# Mutating a nanobody against ErpA

The target is the iron-sulfur cluster insertion protein ErpA from Alphaproteobacteria.

Target sequence: MTETATQITLAPSAAARVAVIAAKQAKPAMLRLSVEGGGCSGFQYQFGLAETLEPDDTVAETGGVKLLVDPMSLDLVAGSTVEYVESLGGAAFKVTNPQATAGCGCGSSFAV

Starting nanobody, numbered sequentially along the chain: QVQLQESGGGLVQAGGSLRLSCAASGSTAGIDLEGWYRQAPGKEREFVAAIFSDGDTPYRDSVKGRFTISRDNAKNTVYLQMNSLKPEDTAVYYCAAREADGTSRKFYWGQGTQVTVSS

Modelled complex:
Amino acid sequence: MTETATQITLAPSAAARVAVIAAKQAKPAMLRLSVEGGGCSGFQYQFGLAETLEPDDTVAETGGVKLLVDPMSLDLVAGSTVEYVESLGGAAFKVTNPQATAGCGCGSSFAV
Amino acid sequence: QVQLQESGGGLVQAGGSLRLSCAASGSTAGIDLEGWYRQAPGKEREFVAAIFSDGDTPYRDSVKGRFTISRDNAKNTVYLQMNSLKPEDTAVYYCAAREADGTSRKFYWGQGTQVTVSS
């Protein structure tokens, strides 16, 4: 079954930004979020434009834009929302992760 | 191009221990994350433990303190030491490996090994 339950959410702000970046690079409007080791709090989020889906990806879709998450990363980010935030500190993709117990001030690292 | 083979499963009494092994073969140079999942009858596959190439080891909460994941790089083998086993740990345990290449994150899965914990 293709689940319709939201294990991860791509907010409209992030979808809009991805669509712009992907169009400029002539790539599909697909953003991959992956969890990597080695962050200042133990783990870090990594974003990139994906050109293909992998069979095991979890896919969230907003406004024709896809957010892709591999199975192991999903276990660490389940329940999160991905936004594009413009603030006094700049503009960036932001992950609001209910599982995170700590993070760096920049928001790119976390612990569980 | 990566093949994973689990071993070490079996029948054990509650409170007992088992050590699972996952031997990797093939083109393993791009593997940056290895781990274990399990699937009990009638349930979805669930995460158990992982080990990142930098040594970070996340665990499912229900197994923390009882299970330990480790890697022997010389043997291309990942281990899951399971102590203080409970009937709720009964499942088929699957080894998984992630290949990272650019933005690609591709998973390989083993065939699974049965672990049965009797009360």

All structures and binding changes here are computer predictions, not laboratory measurements.

## Trial 1: Position 105

R to D at position 105, in CDR3, is predicted to be strongly deleterious. The binder's R105 lies against target R32, S34 and D70, hydrogen-bonds to S34 and Q46, and forms a salt bridge with E36. With aspartate, the model cannot place the nanobody reliably. A short, negative side chain probably misses these partners while repelling the nearby acids.

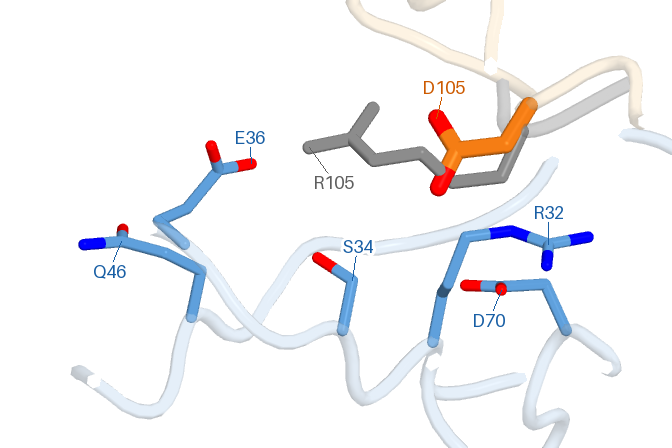
R to D at position 105, with the old side chain gray, the new one orange, and target R32, S34, E36, Q46 and D70 blue. In every panel, a dashed line is a polar contact in that particular model; a bond that most other predictions lack is treated as absent in the text.

## Trial 2: Position 35

G to E at position 35, in CDR1, ranks lower than the parent sequence. Glycine only grazes target M72, whereas glutamate presses against M72 and D75, bringing two negative charges together. The nanobody shifts: its Y37 and A50 lose their packing against target M72, and Y37 loses a hydrogen bond to the target's P71 backbone. Crowding and repulsion may both contribute.

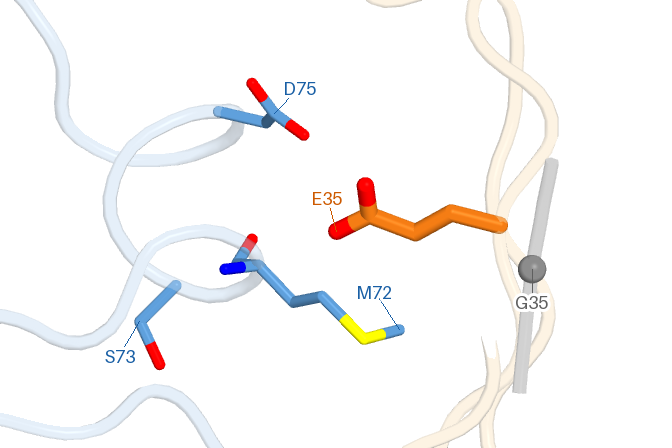
G to E at position 35, beside target M72, S73 and D75.

## Trial 3: Position 52

With F to A at position 52, in CDR2, predicted binding is weaker. The phenylalanine ring covers target V35, E36, G37, F43 and L76. Alanine scarcely reaches F43, and binder A50 also loses contact with target M72. A methyl group seems too small for this largely nonpolar patch.

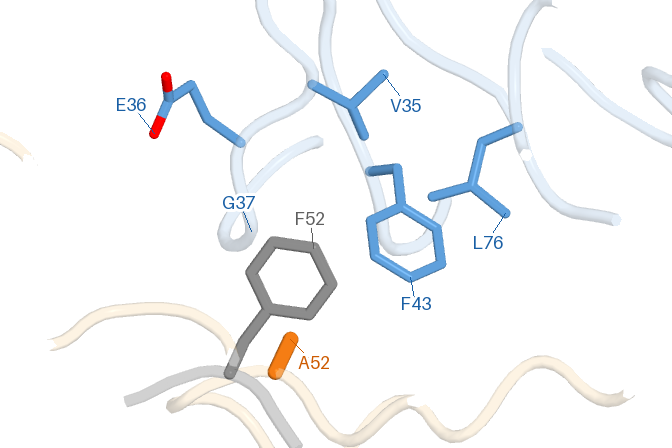
F to A at position 52, with target V35, E36, G37, F43 and L76.

## Trial 4: Positions 35 and 107

G to D at position 35 and F to L at position 107 together rank far lower. In the parent sequence, G35 sits at the edge of target M72, while F107 in CDR3 rests on target D70, P71 and M72. The variant has no dependable predicted placement. An acid at 35 may be unwelcome, as in trial 2, but the two mutations cannot be separated.

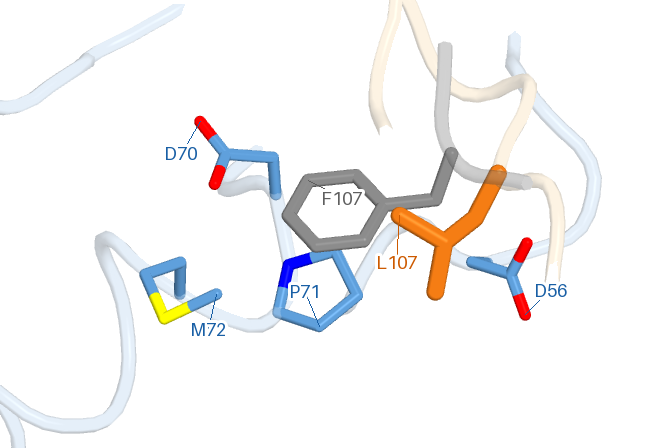
F to L at position 107, overlaid on the parent pose, with target D56, D70, P71 and M72.

## Trial 5: Position 107

F to M at position 107 is predicted to be beneficial. Methionine keeps the ring's contacts with target P71 and M72 and trades target D70 for D56. Its flexible, nonpolar chain may fit this surface more comfortably. The gain comes even though binder A50 leaves target M72 and binder R105 loses its hydrogen bond to target S34. M107 joins the parent sequence.

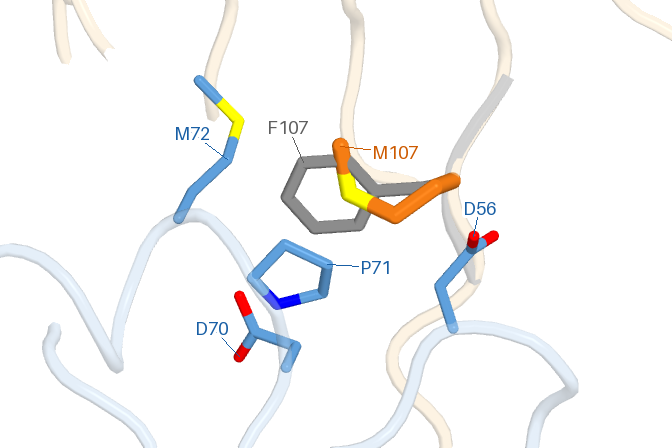
F to M at position 107, near target D56, D70, P71 and M72.

## Trial 6: Positions 32 and 104

D to Y at position 32 with S to R at position 104 makes binding much less likely, by the model. Binder D32, in CDR1, sits near the like-charged target E36, and binder S104, in CDR3, hydrogen-bonds to target E54. Although the new charges look suitable, no reliable complex emerges. Both replacements are bulkier, but the contacts do not show which is responsible.

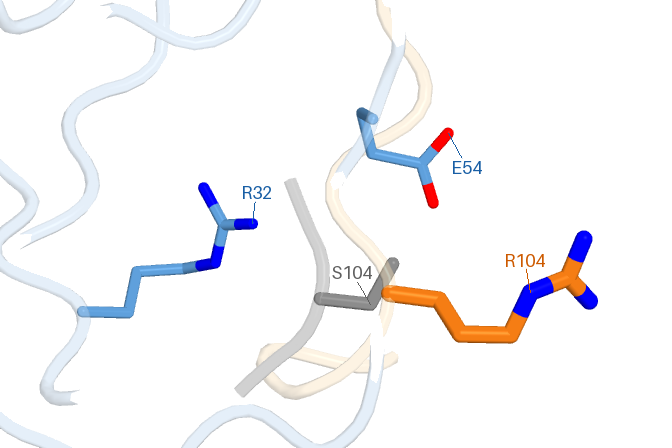
S to R at position 104, with target R32 and E54.

## Trial 7: Positions 32 and 98

Combining D to K at position 32 with R to H at position 98 greatly weakens predicted binding. R98, in CDR3, forms salt bridges with target E36 and D70 and hydrogen-bonds to S73 and the V35 backbone. Histidine, shorter and mostly uncharged, is unlikely to reproduce that network. The variant's placement is uncertain, however, and the lysine could also contribute.

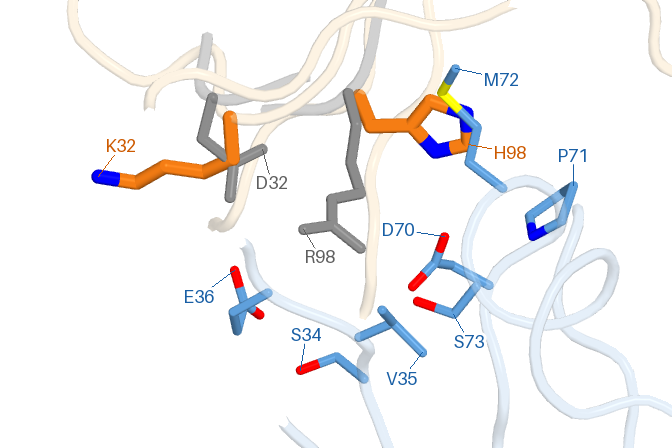
R to H at position 98 and D to K at position 32, overlaid on the parent pose near target V35, E36, D70 and S73.

## Trial 8: Positions 32 and 52

D to E at position 32 plus F to V at position 52 is predicted to be severely deleterious, leaving no convincing binding orientation. Glutamate retains the negative charge that lay near target E36, while valine removes the ring that spanned target V35, F43 and L76. Lost packing would agree with trial 3, though neither mutation is isolated.

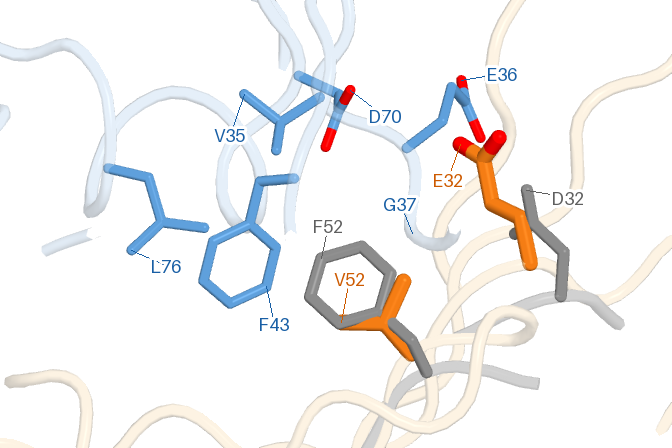
F to V at position 52 and D to E at position 32, overlaid on the parent pose with target V35, E36, F43 and L76.

## Trial 9: Position 34

E to F at position 34, in CDR1, is predicted to be neutral. Both side chains merely brush target M72, which may be why such a large chemical change matters so little. The parent sequence keeps E34.

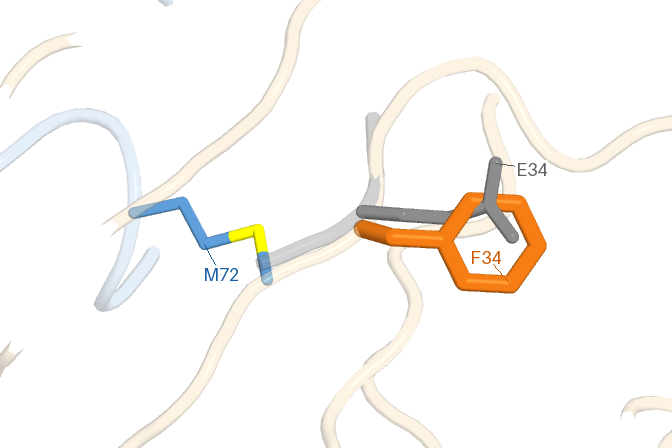
E to F at position 34, beside target M72.

## Trial 10: Positions 98 and 106

A variant with R to G at position 98 and K to H at position 106 ranks far lower. Glycine removes the side chain that bridges target E36 and D70, and histidine replaces a CDR3 lysine lying against target E54. The model cannot settle on a complex, plausibly because two positive charges facing an acidic surface are gone.

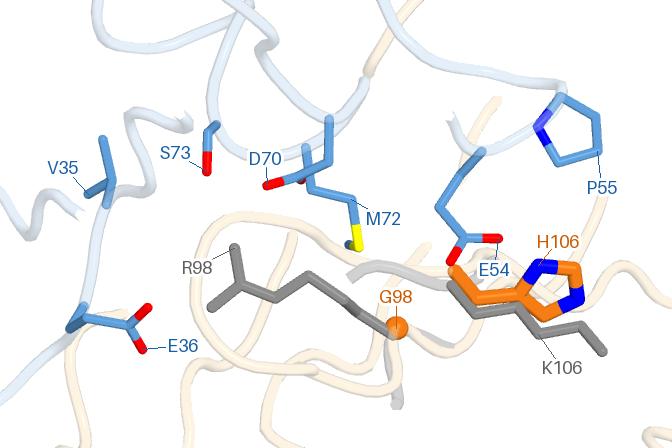
R to G at position 98 and K to H at position 106, overlaid on the parent pose with target E36, E54, D70 and S73.

## Trial 11: Positions 98 and 107

After R to H at position 98 and M to I at position 107, predicted binding is much weaker. The pair removes the arginine's salt bridges and puts a stiffer, branched residue where methionine meets target D56, P71 and M72. No trustworthy pose remains. Histidine at 98 recurs from trial 7, but again with a second mutation.

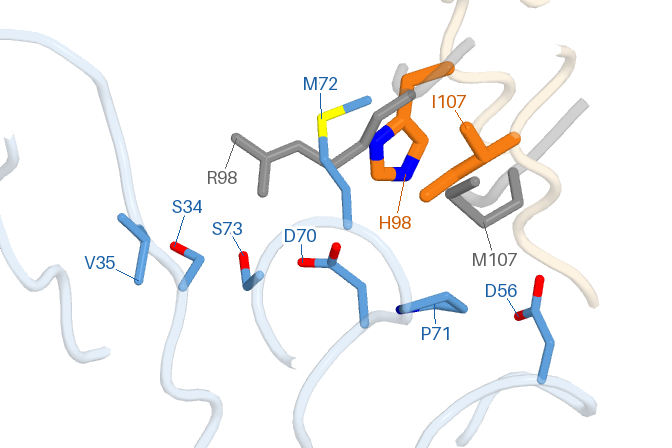
R to H at position 98 and M to I at position 107, with target D56, D70, P71, M72 and S73.

## Trial 12: Position 98

R to W at position 98 leaves the nanobody far less likely to bind, by the model. Tryptophan is large but cannot form salt bridges with target E36 and D70, and the complex becomes poorly defined. This single mutation shows that the position matters by itself. Taken with the histidine and glycine variants, it suggests a need for arginine's charge, reach and hydrogen-bond donors.

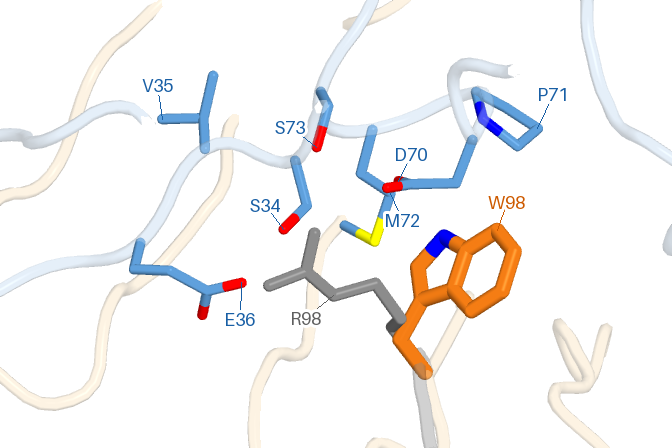
R to W at position 98, overlaid on the parent pose with target V35, E36, D70 and S73.

## Trial 13: Positions 34 and 52

E to P at position 34 together with F to M at position 52 is predicted to be strongly deleterious. The model offers no reliable contacts to compare. Binder E34 hardly meets the target, but proline could distort the local backbone, while methionine lacks the flat ring that lay against target F43 and L76. Either could account for the drop.

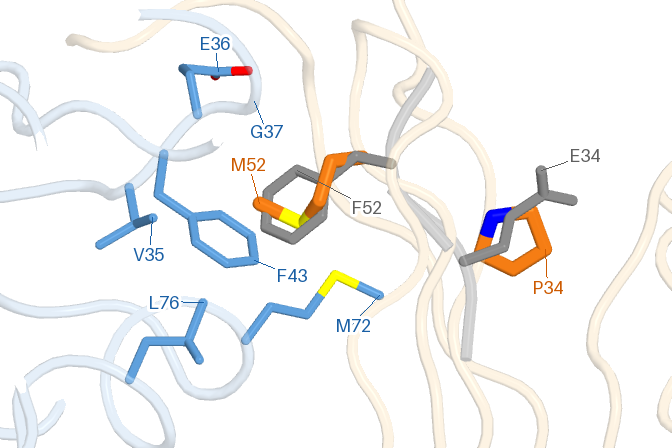
F to M at position 52 and E to P at position 34, with target V35, F43, M72 and L76.

## Trial 14: Positions 32 and 56

D to N at position 32 and D to E at position 56 together rank higher. Asparagine replaces a like-charge encounter with a hydrogen bond to target E36, at almost the same size. In CDR2, the longer E56 keeps contact with target F43 and also reaches G42. Binder Y37 gains packing against target D75. Either mutation may supply the benefit, and both enter the parent sequence.

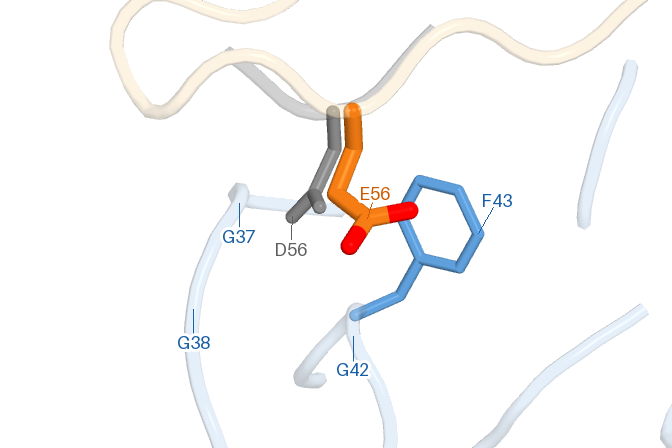
D to E at binder position 56, near target G37, G38, G42 and F43.

## Trial 15: Positions 52 and 54

F to W at position 52 with D to P at position 54 weakens predicted binding. Tryptophan retains most of the ring's contacts, gaining target M72 but losing G37. Proline, also in CDR2, touches target G37 and G38 but lacks the aspartate's hydrogen bond to the G38 backbone. The cost could come from the larger ring, the proline or both.

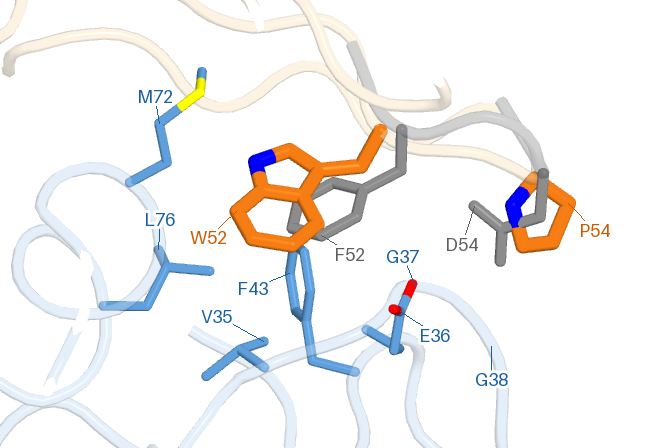
F to W at position 52 and D to P at position 54, with target G37, G38, F43, M72 and L76.

## Trial 16: Position 103

T to S at position 103, in CDR3, ranks about level with the parent sequence. Serine preserves the hydrogen bonds to target R32 and L49 and the contact with G48. Packing against L49 is lost, while binder R105 regains its hydrogen bond to target S34. Threonine's methyl group appears dispensable, but T103 stays.

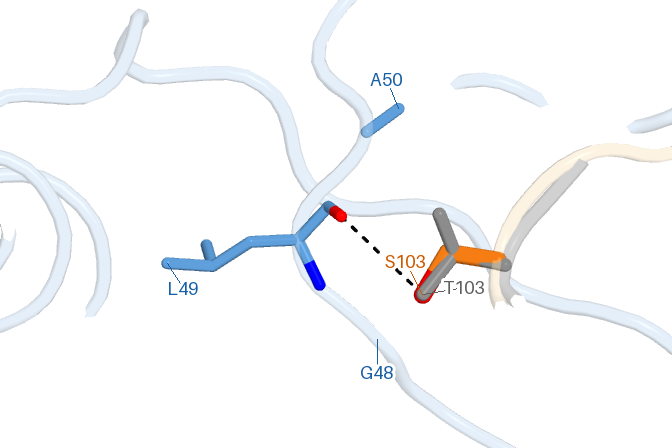
T to S at position 103, beside target G48, L49 and A50.

## Trial 17: Position 33

L to M at position 33, in CDR1, is predicted to be deleterious. Both residues rest against target M72, so the direct contact does not explain the result. The effect may be indirect: the binder's framework residue Y37 exchanges its hydrogen bond to target D75 for one to the M72 backbone.

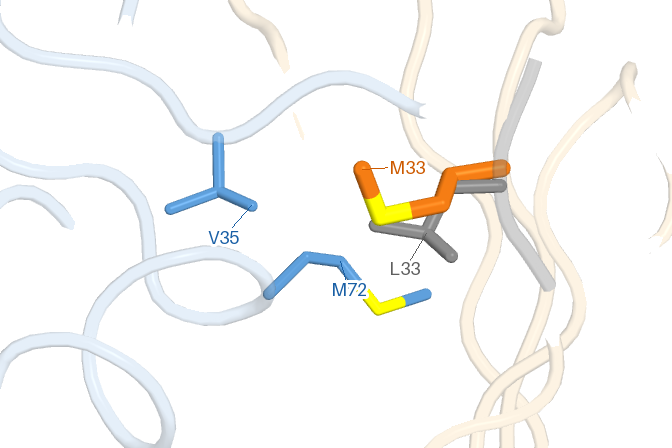
L to M at position 33, with target V35 and M72.

## Trial 18: Position 54

With D to S at position 54, predicted binding is stronger. Serine stays against target G37 but gives up the hydrogen bond to the G38 backbone. Binder E56 takes over that bond and adds contact with G37. A small, neutral neighbor may let the glutamate approach this glycine-rich stretch more easily. S54 is carried forward.

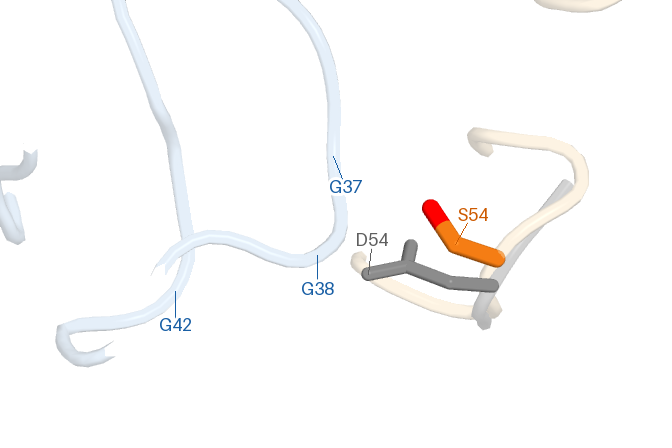
D to S at position 54, near target G37, G38 and G42.

## Trial 19: Position 32

N to R at position 32 ranks far lower. Arginine turns the hydrogen bond with target E36 into a salt bridge, but its surroundings rearrange. Binder L33 loses target M72, binder Y37 loses its hydrogen bond and packing with target D75, and binder E34 moves against target M72 and near the like-charged E36. Accommodating the long side chain apparently costs more than the salt bridge returns.

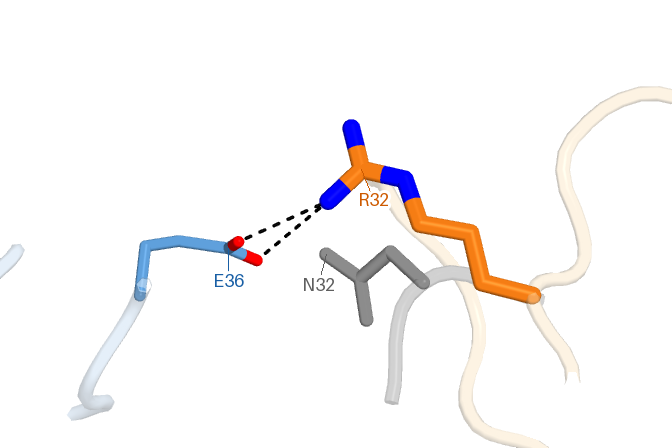
N to R at binder position 32, beside target E36.

## The final design

The best design is the variant from trial 18, which ranks far higher than the start and has a confidently predicted interface. It carries D to N at position 32, D to S at position 54, D to E at position 56 and F to M at position 107.

Final sequence: QVQLQESGGGLVQAGGSLRLSCAASGSTAGINLEGWYRQAPGKEREFVAAIFSSGETPYRDSVKGRFTISRDNAKNTVYLQMNSLKPEDTAVYYCAAREADGTSRKMYWGQGTQVTVSS

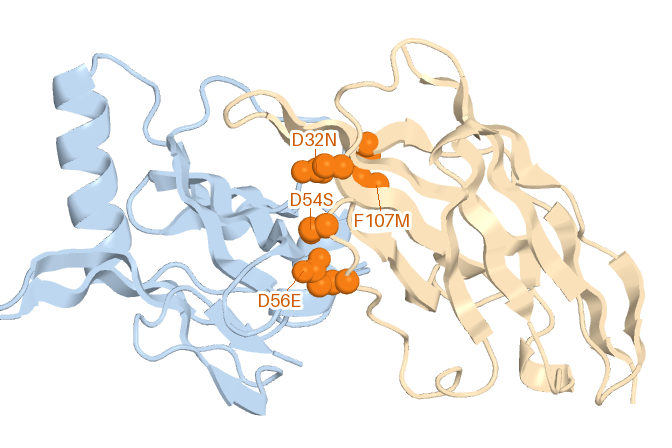
The final complex, with ErpA pale blue, the nanobody pale orange and side chains that differ from the start as orange spheres.

## What ErpA wants from a binder

The predictions favor arginines at binder positions 98 and 105, facing the acidic patch around target E36 and D70. They also favor well-fitted nonpolar side chains: phenylalanine at 52 against target V35, F43 and L76, leucine at 33 against M72, and methionine at 107 against P71 and M72. The binder's framework Y37 and F47 meet target D75, though neither is mutated here.

Around these anchors, the model prefers a compact, neutral hydrogen-bonding residue at 32 together with glutamate at 56, and serine at 54. Position 103 accepts serine or threonine, and position 34 tolerates phenylalanine.

The predictions argue against replacing either arginine, shrinking F52, putting an acid in place of G35, or adding arginine at 32. An attractive new contact is expected to help only if the surrounding interface can accommodate it.